Biochemist: A tyrosine follows a phenylalanine and a leucine in a greasy loop of our target, a response regulator receiver domain-containing protein from Burkholderiaceae. A nanobody is modelled against that site.

The target sequence is: MLSVLMVEDEKGTAASWQAMCEMRGYATFSAANGKAALGILLANEVDVVVADRKMPDMSGCDLCYSLRNDRRLAEVVFILVSDDPSPPAFLYCDAILHKPLAASMLISEIDRIVAERDVNGRRKAARVAGLRY

The starting nanobody is: QVQLVESGGGLVQAGGSLRLSCAASGRTSGIEVYGWFRQAPGKERDIVAAIYVSDGSTYYADSVKGRFTISRDNAKNTVYLQMNSLKPEDTAVYYCNALERLGSTNNYRISWGQGTQVTVSS

Predicted starting complex, target first:
């Protein structure tokens, strides 16, 4: 079962994103800011982060940068949610989804990225173990 | 779906040159930006260079300006990083990425390669 962390300071919005993922069968966590998000990431197995680009203190981009530079967290899927039509200057995340966040778009991007990683992981393991795939 | 494969890494003496390649395959028509990033052991992953598909404009980190050149071969869907006057501090794993706009929306996908090692000996 995948676990998804929502990072969003507006509680109604965070609950909406959680509901989208829970209806797909994913477990969810939420954090109101980047510091709380890092605490959850270090204490739990989180597969996907969905974070608002604009947050006080630590932006979604800064959070993503922090994950990519921590060996324990570097492989976590990161989806940025933005109301800015321009992409950020530094592209460390796996996808950028525009507000308002559509459930179909969020779930399809999570499923796509995870499926790509499963196939790559399965292919690599099969080569090492000599298993057929 | 976009897949990226880096090549051209290796061991080179200080002052030498290498050319990295990033071959893009799959549905590449929506790609708007290619980038090169690097990460040395114990250091943060940082942008090195980027190229915008629409007008060919480029970005370079200050540490590589004048030594590195990013370019693109439109016919081959391949992006290059020409690295000249290499220094030991350029030693890192180099990653290619691509920013793809999804249709006519403001939704984007980012694809990453697996990385290629560059080692610069003194």
């Amino acid at each position: 079962m995948l676990s998804v962390l929502m990072v969003e300071d507006e509680k109604g919005t965070a609950a909406s994103w959680q509901a989208m993922c829970e209806m797909r069968g994913y477990a969810t966590f939420s954090a109101a800011n980047g510091k709380a998000a890092l605490g959850i990431l270090l204490a739990n197995e989180v597969d996907v982060v969905v974070a608002d680009r604009k947050m006080p203190d630590m932006s979604g981009c800064d959070l993503c940068y922090s994950l990519r530079n921590d060996r324990r967290l570097a492989e976590v899927v990161f989806i940025l949610v933005s109301d800015d039509p321009s992409p950020p200057a530094f592209l460390y995340c796996d996808a950028i989804l525009h507000k308002p966040l559509a459930a179909s778009m969020l779930i399809s991007e999570i499923d796509r990225i995870v499926a790509e990683r499963d196939v790559n992981g399965r292919r690599k393991a099969a080569r090492v173990a000599g298993l057929r795939y | 779906q976009v897949q990226l494969v880096e090549s051209g890494g290796g061991l080179v003496q200080a002052g030498g040159s290498l050319r990295l390649s990033c071959a893009a395959s799959g549905r590449t028509s929506g790609i708007e930006v290619y980038g090169w990033f690097r990460q040395a052991p114990g250091k943060e992953r940082d942008i090195v260079a980027a190229i915008y598909v629409s007008d060919g404009s480029t970005y370079y980190a200050d540490s590589v300006k004048g030594r590195f050149t990013i370019s693109r071969d439109n016919a081959k869907n391949t992006v290059y990083l020409q690295m000249n006057s290499l220094k030991p501090e350029d030693t890192a794993v180099y990653y290619c990425n691509a920013l793809e706009r999804l249709g006519s929306t403001n939704n984007y996908r980012i694809s990453w390669g697996q990385g290629t090692q560059v080692t610069v000996s003194s």

How do they meet?

Structural biologist: Every structure and every effect on binding here is computed, not measured. With each chain numbered sequentially, the binder's framework residues Phe37 and Trp112 rest on that tyrosine, target Tyr92. CDR3 runs along the target strand from Ala95 to His98 and reaches a helix bearing Glu109 and Arg112.

Biochemist: What does the binder mutation Ile110→Ser do in CDR3?

Structural biologist: The variant ranks lower than the start. Isoleucine packs against target Leu91 and the stretch from Cys93 to Ile96. Serine keeps the backbone hydrogen bond to Asp94 but touches only that residue, probably being too small and polar to cover the patch.

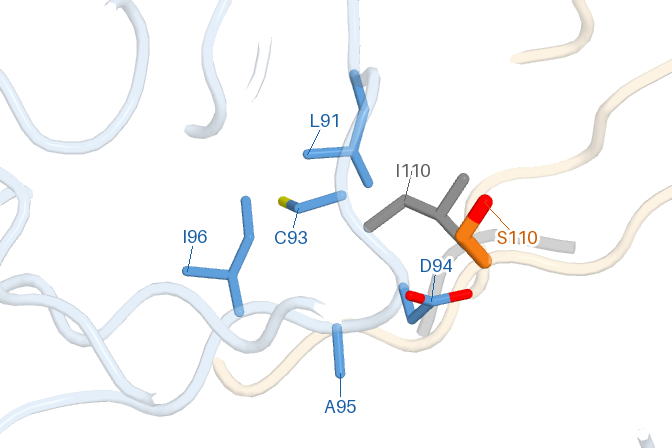
Binder Ile110→Ser beside target Leu91 and Cys93 to Ile96, with the old side chain gray, the new one orange and target residues blue. The close-ups each come from a single predicted structure, whose polar contacts are dashed; the text goes by what most predictions agree on, which may be fewer bonds.

Biochemist: And Asn107→Gly, in the same loop?

Structural biologist: The predicted effect is strongly negative. Asparagine lies against target Leu97 and hydrogen-bonds to the His98 backbone. With glycine, no reliable binding arrangement emerges; losing the side chain and loosening the loop may both contribute.

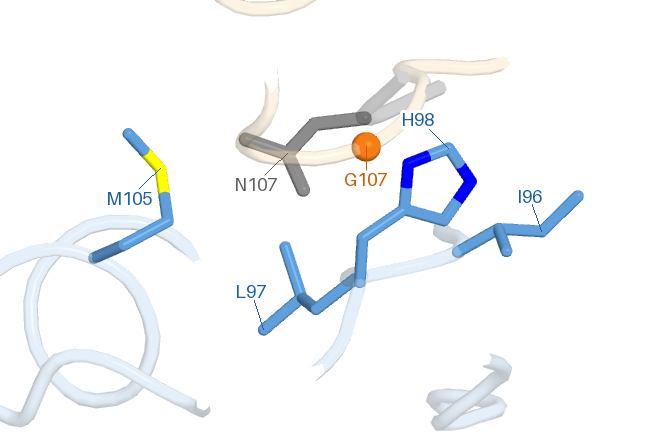
Binder Asn107→Gly with target Ile96, Leu97, His98 and Met105.

Biochemist: What about Leu102→Ile, also in CDR3?

Structural biologist: That is expected to enhance affinity, and it becomes the current lead. Leucine only grazes target Met105 and Glu109, whereas isoleucine packs against both. Branching nearer the backbone seems to fit this helix surface better, although binder Glu44 stops packing against target Tyr65.

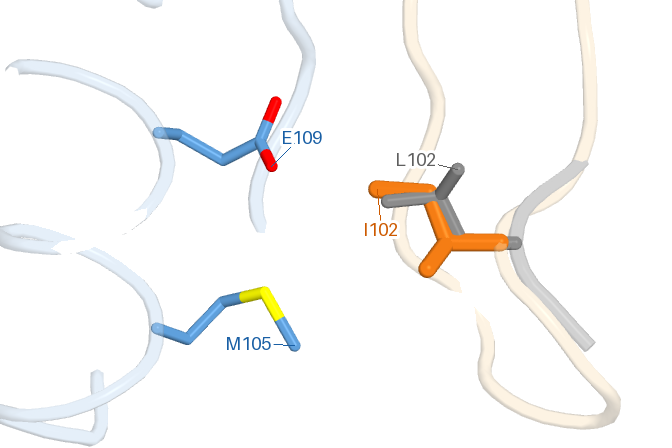
Binder Leu102→Ile with target Met105 and Glu109.

Biochemist: With Ile102 in place, how does Arg109→Asn fare?

Structural biologist: It ranks below the current lead. The binder's CDR3 arginine forms a salt bridge with target Glu109 and packs against target Arg112, despite their like charges. Asparagine hydrogen-bonds to Arg112 and still packs there, but that apparently cannot replace the salt bridge.

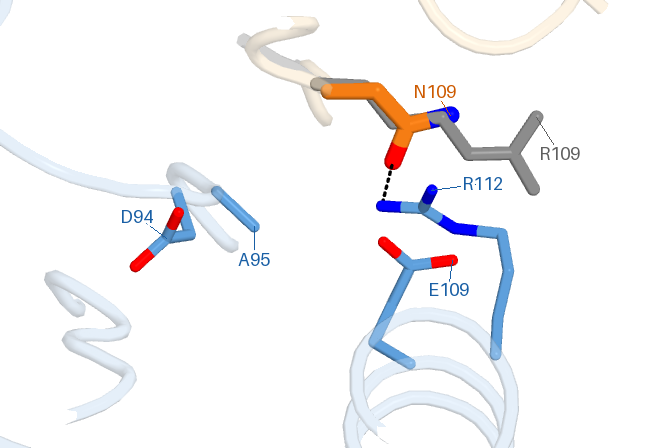
Binder Arg109→Asn with target Asp94, Ala95, Glu109 and Arg112.

Biochemist: And its neighbour, with Tyr108→Pro?

Structural biologist: We expect a much weaker binder, and the prediction settles on no dependable pose. Tyrosine packs against target Pro87 and Ile96, hydrogen-bonds to the Pro85 backbone, and pairs its own backbone with Ile96. Proline lacks both the aromatic ring and the backbone NH, so it plausibly disrupts packing and pairing together.

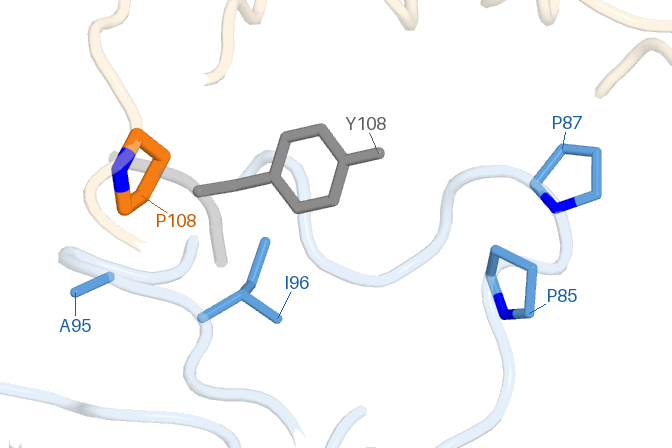
Binder Tyr108→Pro with target Pro85, Pro87, Ala95 and Ile96.

Biochemist: What happens with Ala50→Met in CDR2?

Structural biologist: The predicted effect is strongly positive, so Met50 joins Ile102 in the current lead. Alanine makes no consistent contact, while methionine reaches target Leu91. A long, flexible nonpolar side chain probably helps bury that leucine, outweighing the loss of binder Asp46's hydrogen bond to target Tyr65.

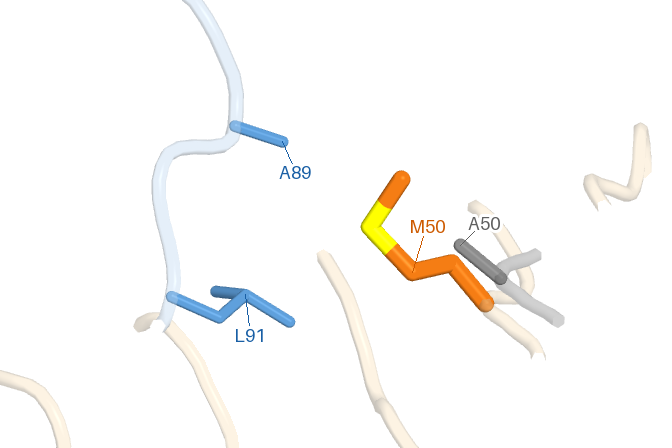
Binder Ala50→Met with target Ala89 and Leu91.

Biochemist: How about Val33→Phe in CDR1?

Structural biologist: This variant ranks far lower. Valine rests on target Ala89; phenylalanine meets Pro87 and Leu91 instead, and the nanobody shifts. New contacts form, including a backbone hydrogen bond from binder Arg45 to target Tyr92, but binder Met50 slides from Leu91 to Ala89. The ring seems too bulky to share this space.

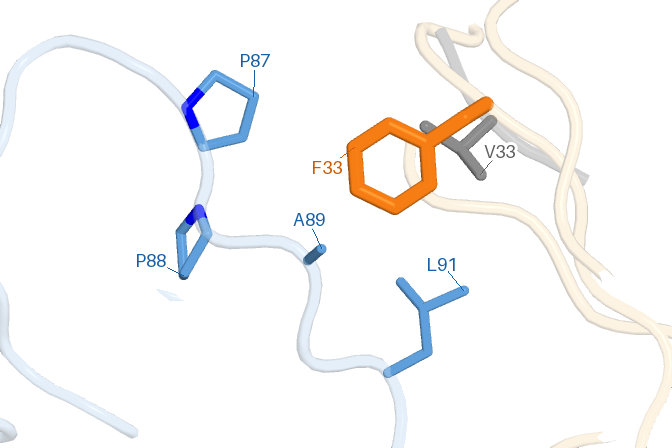
Binder Val33→Phe with target Pro87, Pro88, Ala89 and Leu91.

Biochemist: Back in CDR3, what does Ile110→Leu give?

Structural biologist: It is expected to reduce affinity. In the current lead, isoleucine covers target Cys93, Asp94 and Ala95. Leucine keeps the backbone bond to Asp94 but trades Ala95 for Leu91. Serine also loses Ala95, which suggests that isoleucine's shape matters as well as its hydrophobicity.

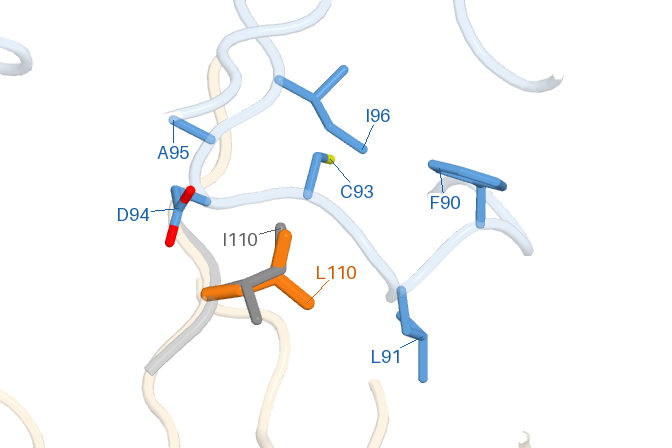
Binder Ile110→Leu with target Phe90, Leu91 and Cys93 to Ile96.

Biochemist: And Tyr108→Asp?

Structural biologist: The predicted effect is heavily negative, with no trustworthy placement of the nanobody. Tyrosine here packs against target Pro87 and pairs with the Ile96 backbone. Aspartate could still make that pairing, but offers a small, charged group to a nonpolar surface. Together with proline, it suggests that the ring itself matters.

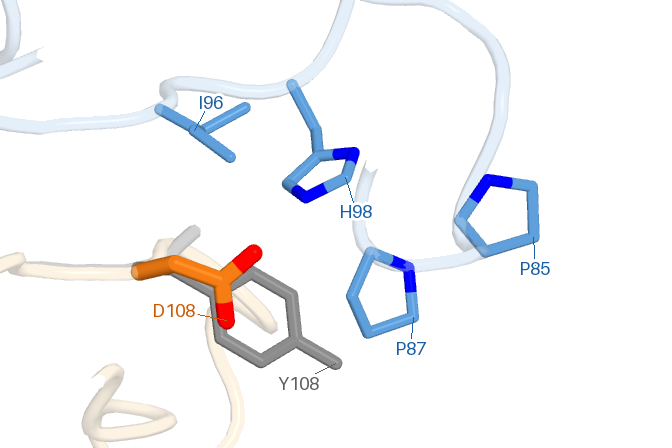
Binder Tyr108→Asp with target Pro85, Pro87, Ile96 and His98.

Biochemist: What about Asn97→Gln, at the base of CDR3?

Structural biologist: That ranks well below the current lead. Asparagine packs against target Leu91 and hydrogen-bonds to its backbone; glutamine keeps only the bond. Binder Phe37 and Met50 also leave Leu91, and binder Ile47 loses its backbone bond to target Tyr92. The extra methylene may disturb a snug fit, and new framework contacts with target Tyr65 and Phe90 do not appear to compensate.

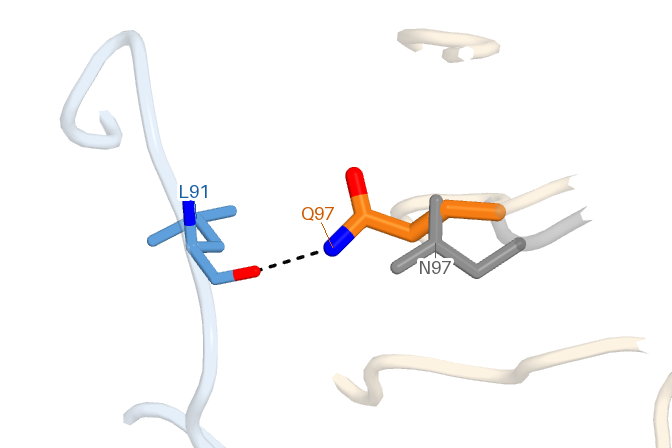
Binder Asn97→Gln with target Leu91.

Biochemist: How does Asn107→Ser compare?

Structural biologist: It should be a much weaker binder, by prediction. Serine preserves asparagine's contact with target Leu97 and its bond to the His98 backbone, but does not reach Met105. The pose moves, with binder Phe37 and Met50 coming off target Leu91. Given the glycine result, asparagine's size probably helps position the loop, beyond supplying a hydrogen bond.

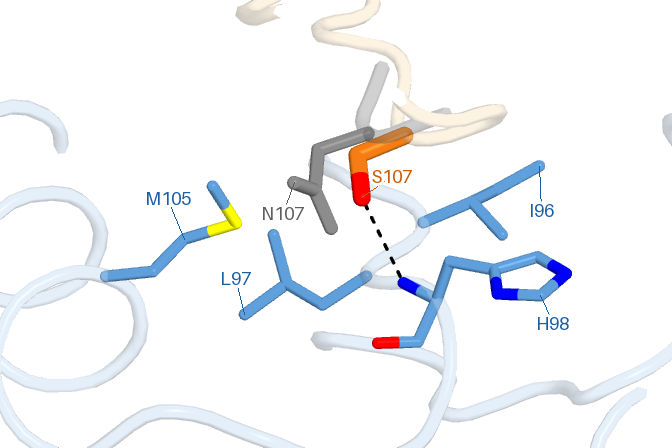
Binder Asn107→Ser with target Ile96, Leu97, His98 and Met105.

Biochemist: And Arg109→Lys?

Structural biologist: Predicted affinity drops sharply. Lysine still lies against target Arg112 but, despite its positive charge, makes no salt bridge to target Glu109. Binder Asn97 also loses its hold on target Leu91. Arginine's longer reach and broad guanidinium group seem to do what charge alone cannot.

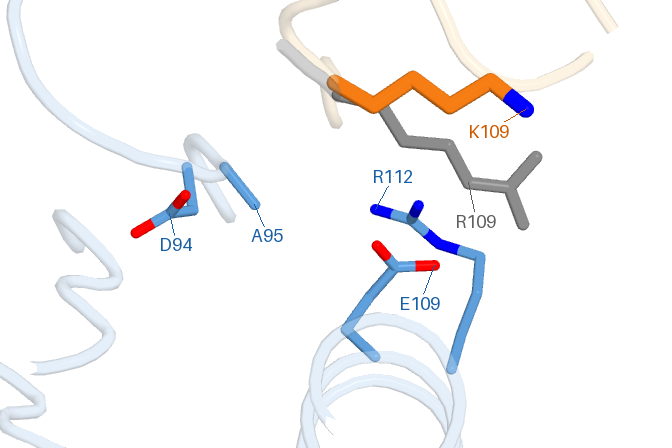
Binder Arg109→Lys with target Asp94, Ala95, Glu109 and Arg112.

Biochemist: What does Leu99→Met do in CDR3?

Structural biologist: It ranks higher and is carried forward with Ile102 and Met50 as the current lead. Leucine touches target Leu91, while methionine spans Ala89 as well. Binder Tyr108 also regains its hydrogen bond to the target's Pro85 backbone. An unbranched chain may mould more easily to this nonpolar loop.

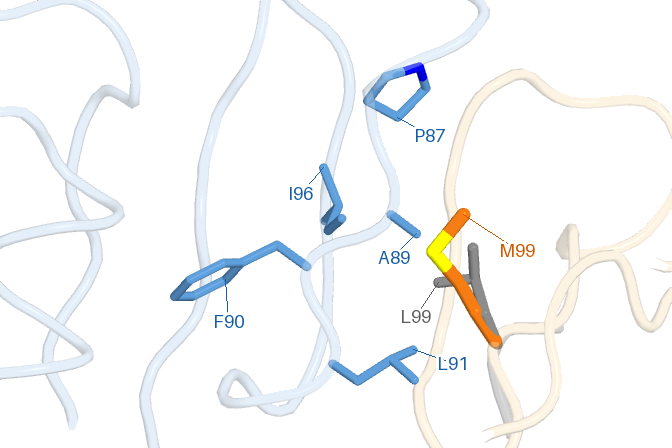
Binder Leu99→Met with target Pro87, Ala89, Phe90, Leu91 and Ile96.

Biochemist: How about Arg109→Phe?

Structural biologist: This is expected to reduce affinity greatly. Phenylalanine packs against target Arg112 but cannot form arginine's salt bridge. The nanobody moves, binder Ile102 leaves target Glu109, and binder Tyr108 loses its bond to target Pro85. Asparagine, lysine and phenylalanine all give up the salt bridge, making that the likeliest common cause.

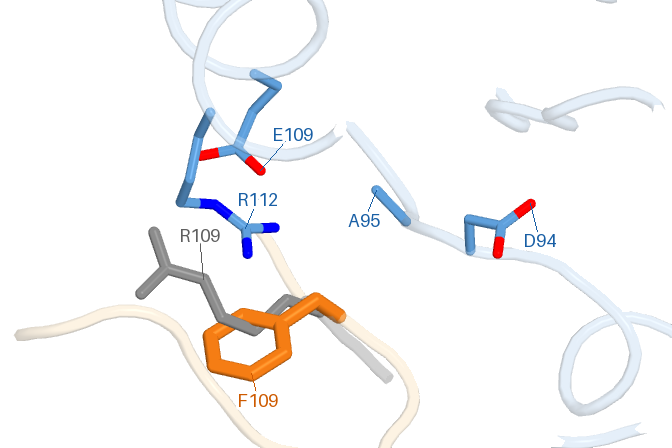
Binder Arg109→Phe with target Asp94, Ala95, Glu109 and Arg112.

Biochemist: And Arg101→Ile, in CDR3?

Structural biologist: The predicted effect is negative. Arginine merely brushes target Pro85 and Ser86, and isoleucine makes no lasting contact. The cost may be indirect, through loop shape: binder Ile102 loses target Glu109 and binder Tyr108 loses its bond to Pro85, though it gains packing against target Ile96.

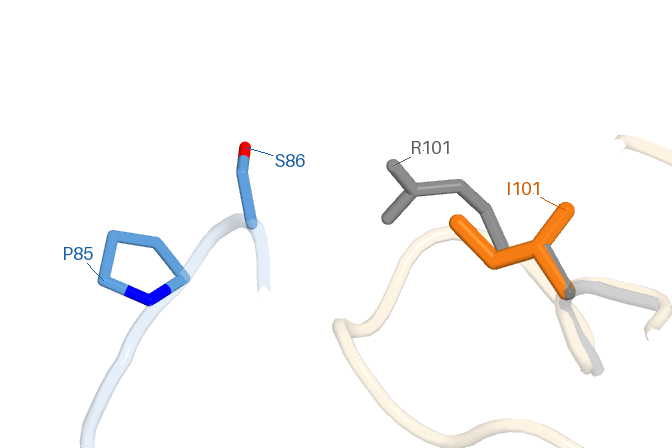
Binder Arg101→Ile with target Pro85 and Ser86.

Biochemist: What about Arg101→Gln?

Structural biologist: It ranks about level with the current lead, which stays unchanged. Glutamine gives up arginine's faint contacts, binder Met99 leaves target Leu91, and the bond from binder Tyr108 to target Pro85 disappears again. The contacts do not explain why this is tolerated. Perhaps a flexible polar residue suits this peripheral position better than a branched, greasy one.

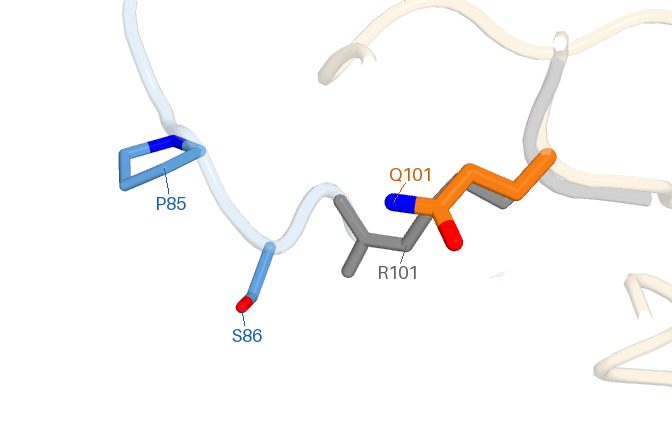
Binder Arg101→Gln with target Pro85 and Ser86.

Biochemist: Which design comes out best overall?

Structural biologist: The one combining Leu102→Ile, Ala50→Met and Leu99→Met. It ranks far above the start, and its interface is predicted with confidence.

Its sequence is: QVQLVESGGGLVQAGGSLRLSCAASGRTSGIEVYGWFRQAPGKERDIVAMIYVSDGSTYYADSVKGRFTISRDNAKNTVYLQMNSLKPEDTAVYYCNAMERIGSTNNYRISWGQGTQVTVSS

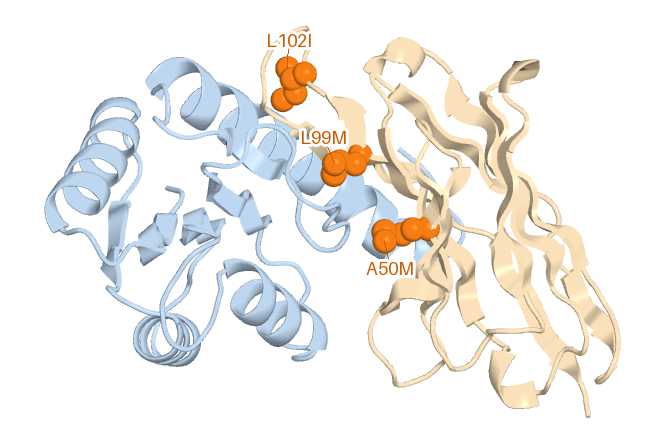
The whole final complex, with the target pale blue, the binder pale orange and the side chains that differ from the start as orange spheres.

Biochemist: So what does this target want from a binder?

Structural biologist: The predictions favor a close nonpolar fit around target Ala89 and Leu91, supplied by flexible methionines at binder positions 50 and 99 and a small valine at 33. Binder Asn97 bonds to the Leu91 backbone, while framework Phe37 and Ile47 cover target Tyr92.

Along the target strand, they favor backbone pairing backed by well-fitting side chains: binder Tyr108 bonded to Ile96 with its ring on Pro87, binder Ile110 bonded to Asp94 and covering Ala95, and binder Asn107 holding the His98 backbone. At the helix, target Glu109 is best met by an arginine at binder position 109 and an isoleucine at 102.

They disfavor a bulky ring at binder position 33, a longer amide at 97, isoleucine at 101, smaller residues at 107, and any loss of the ring at 108 or the salt bridge at 109. Even leucine for isoleucine at 110, or lysine for arginine at 109, is predicted to weaken binding, so shape needs to match as well as chemistry.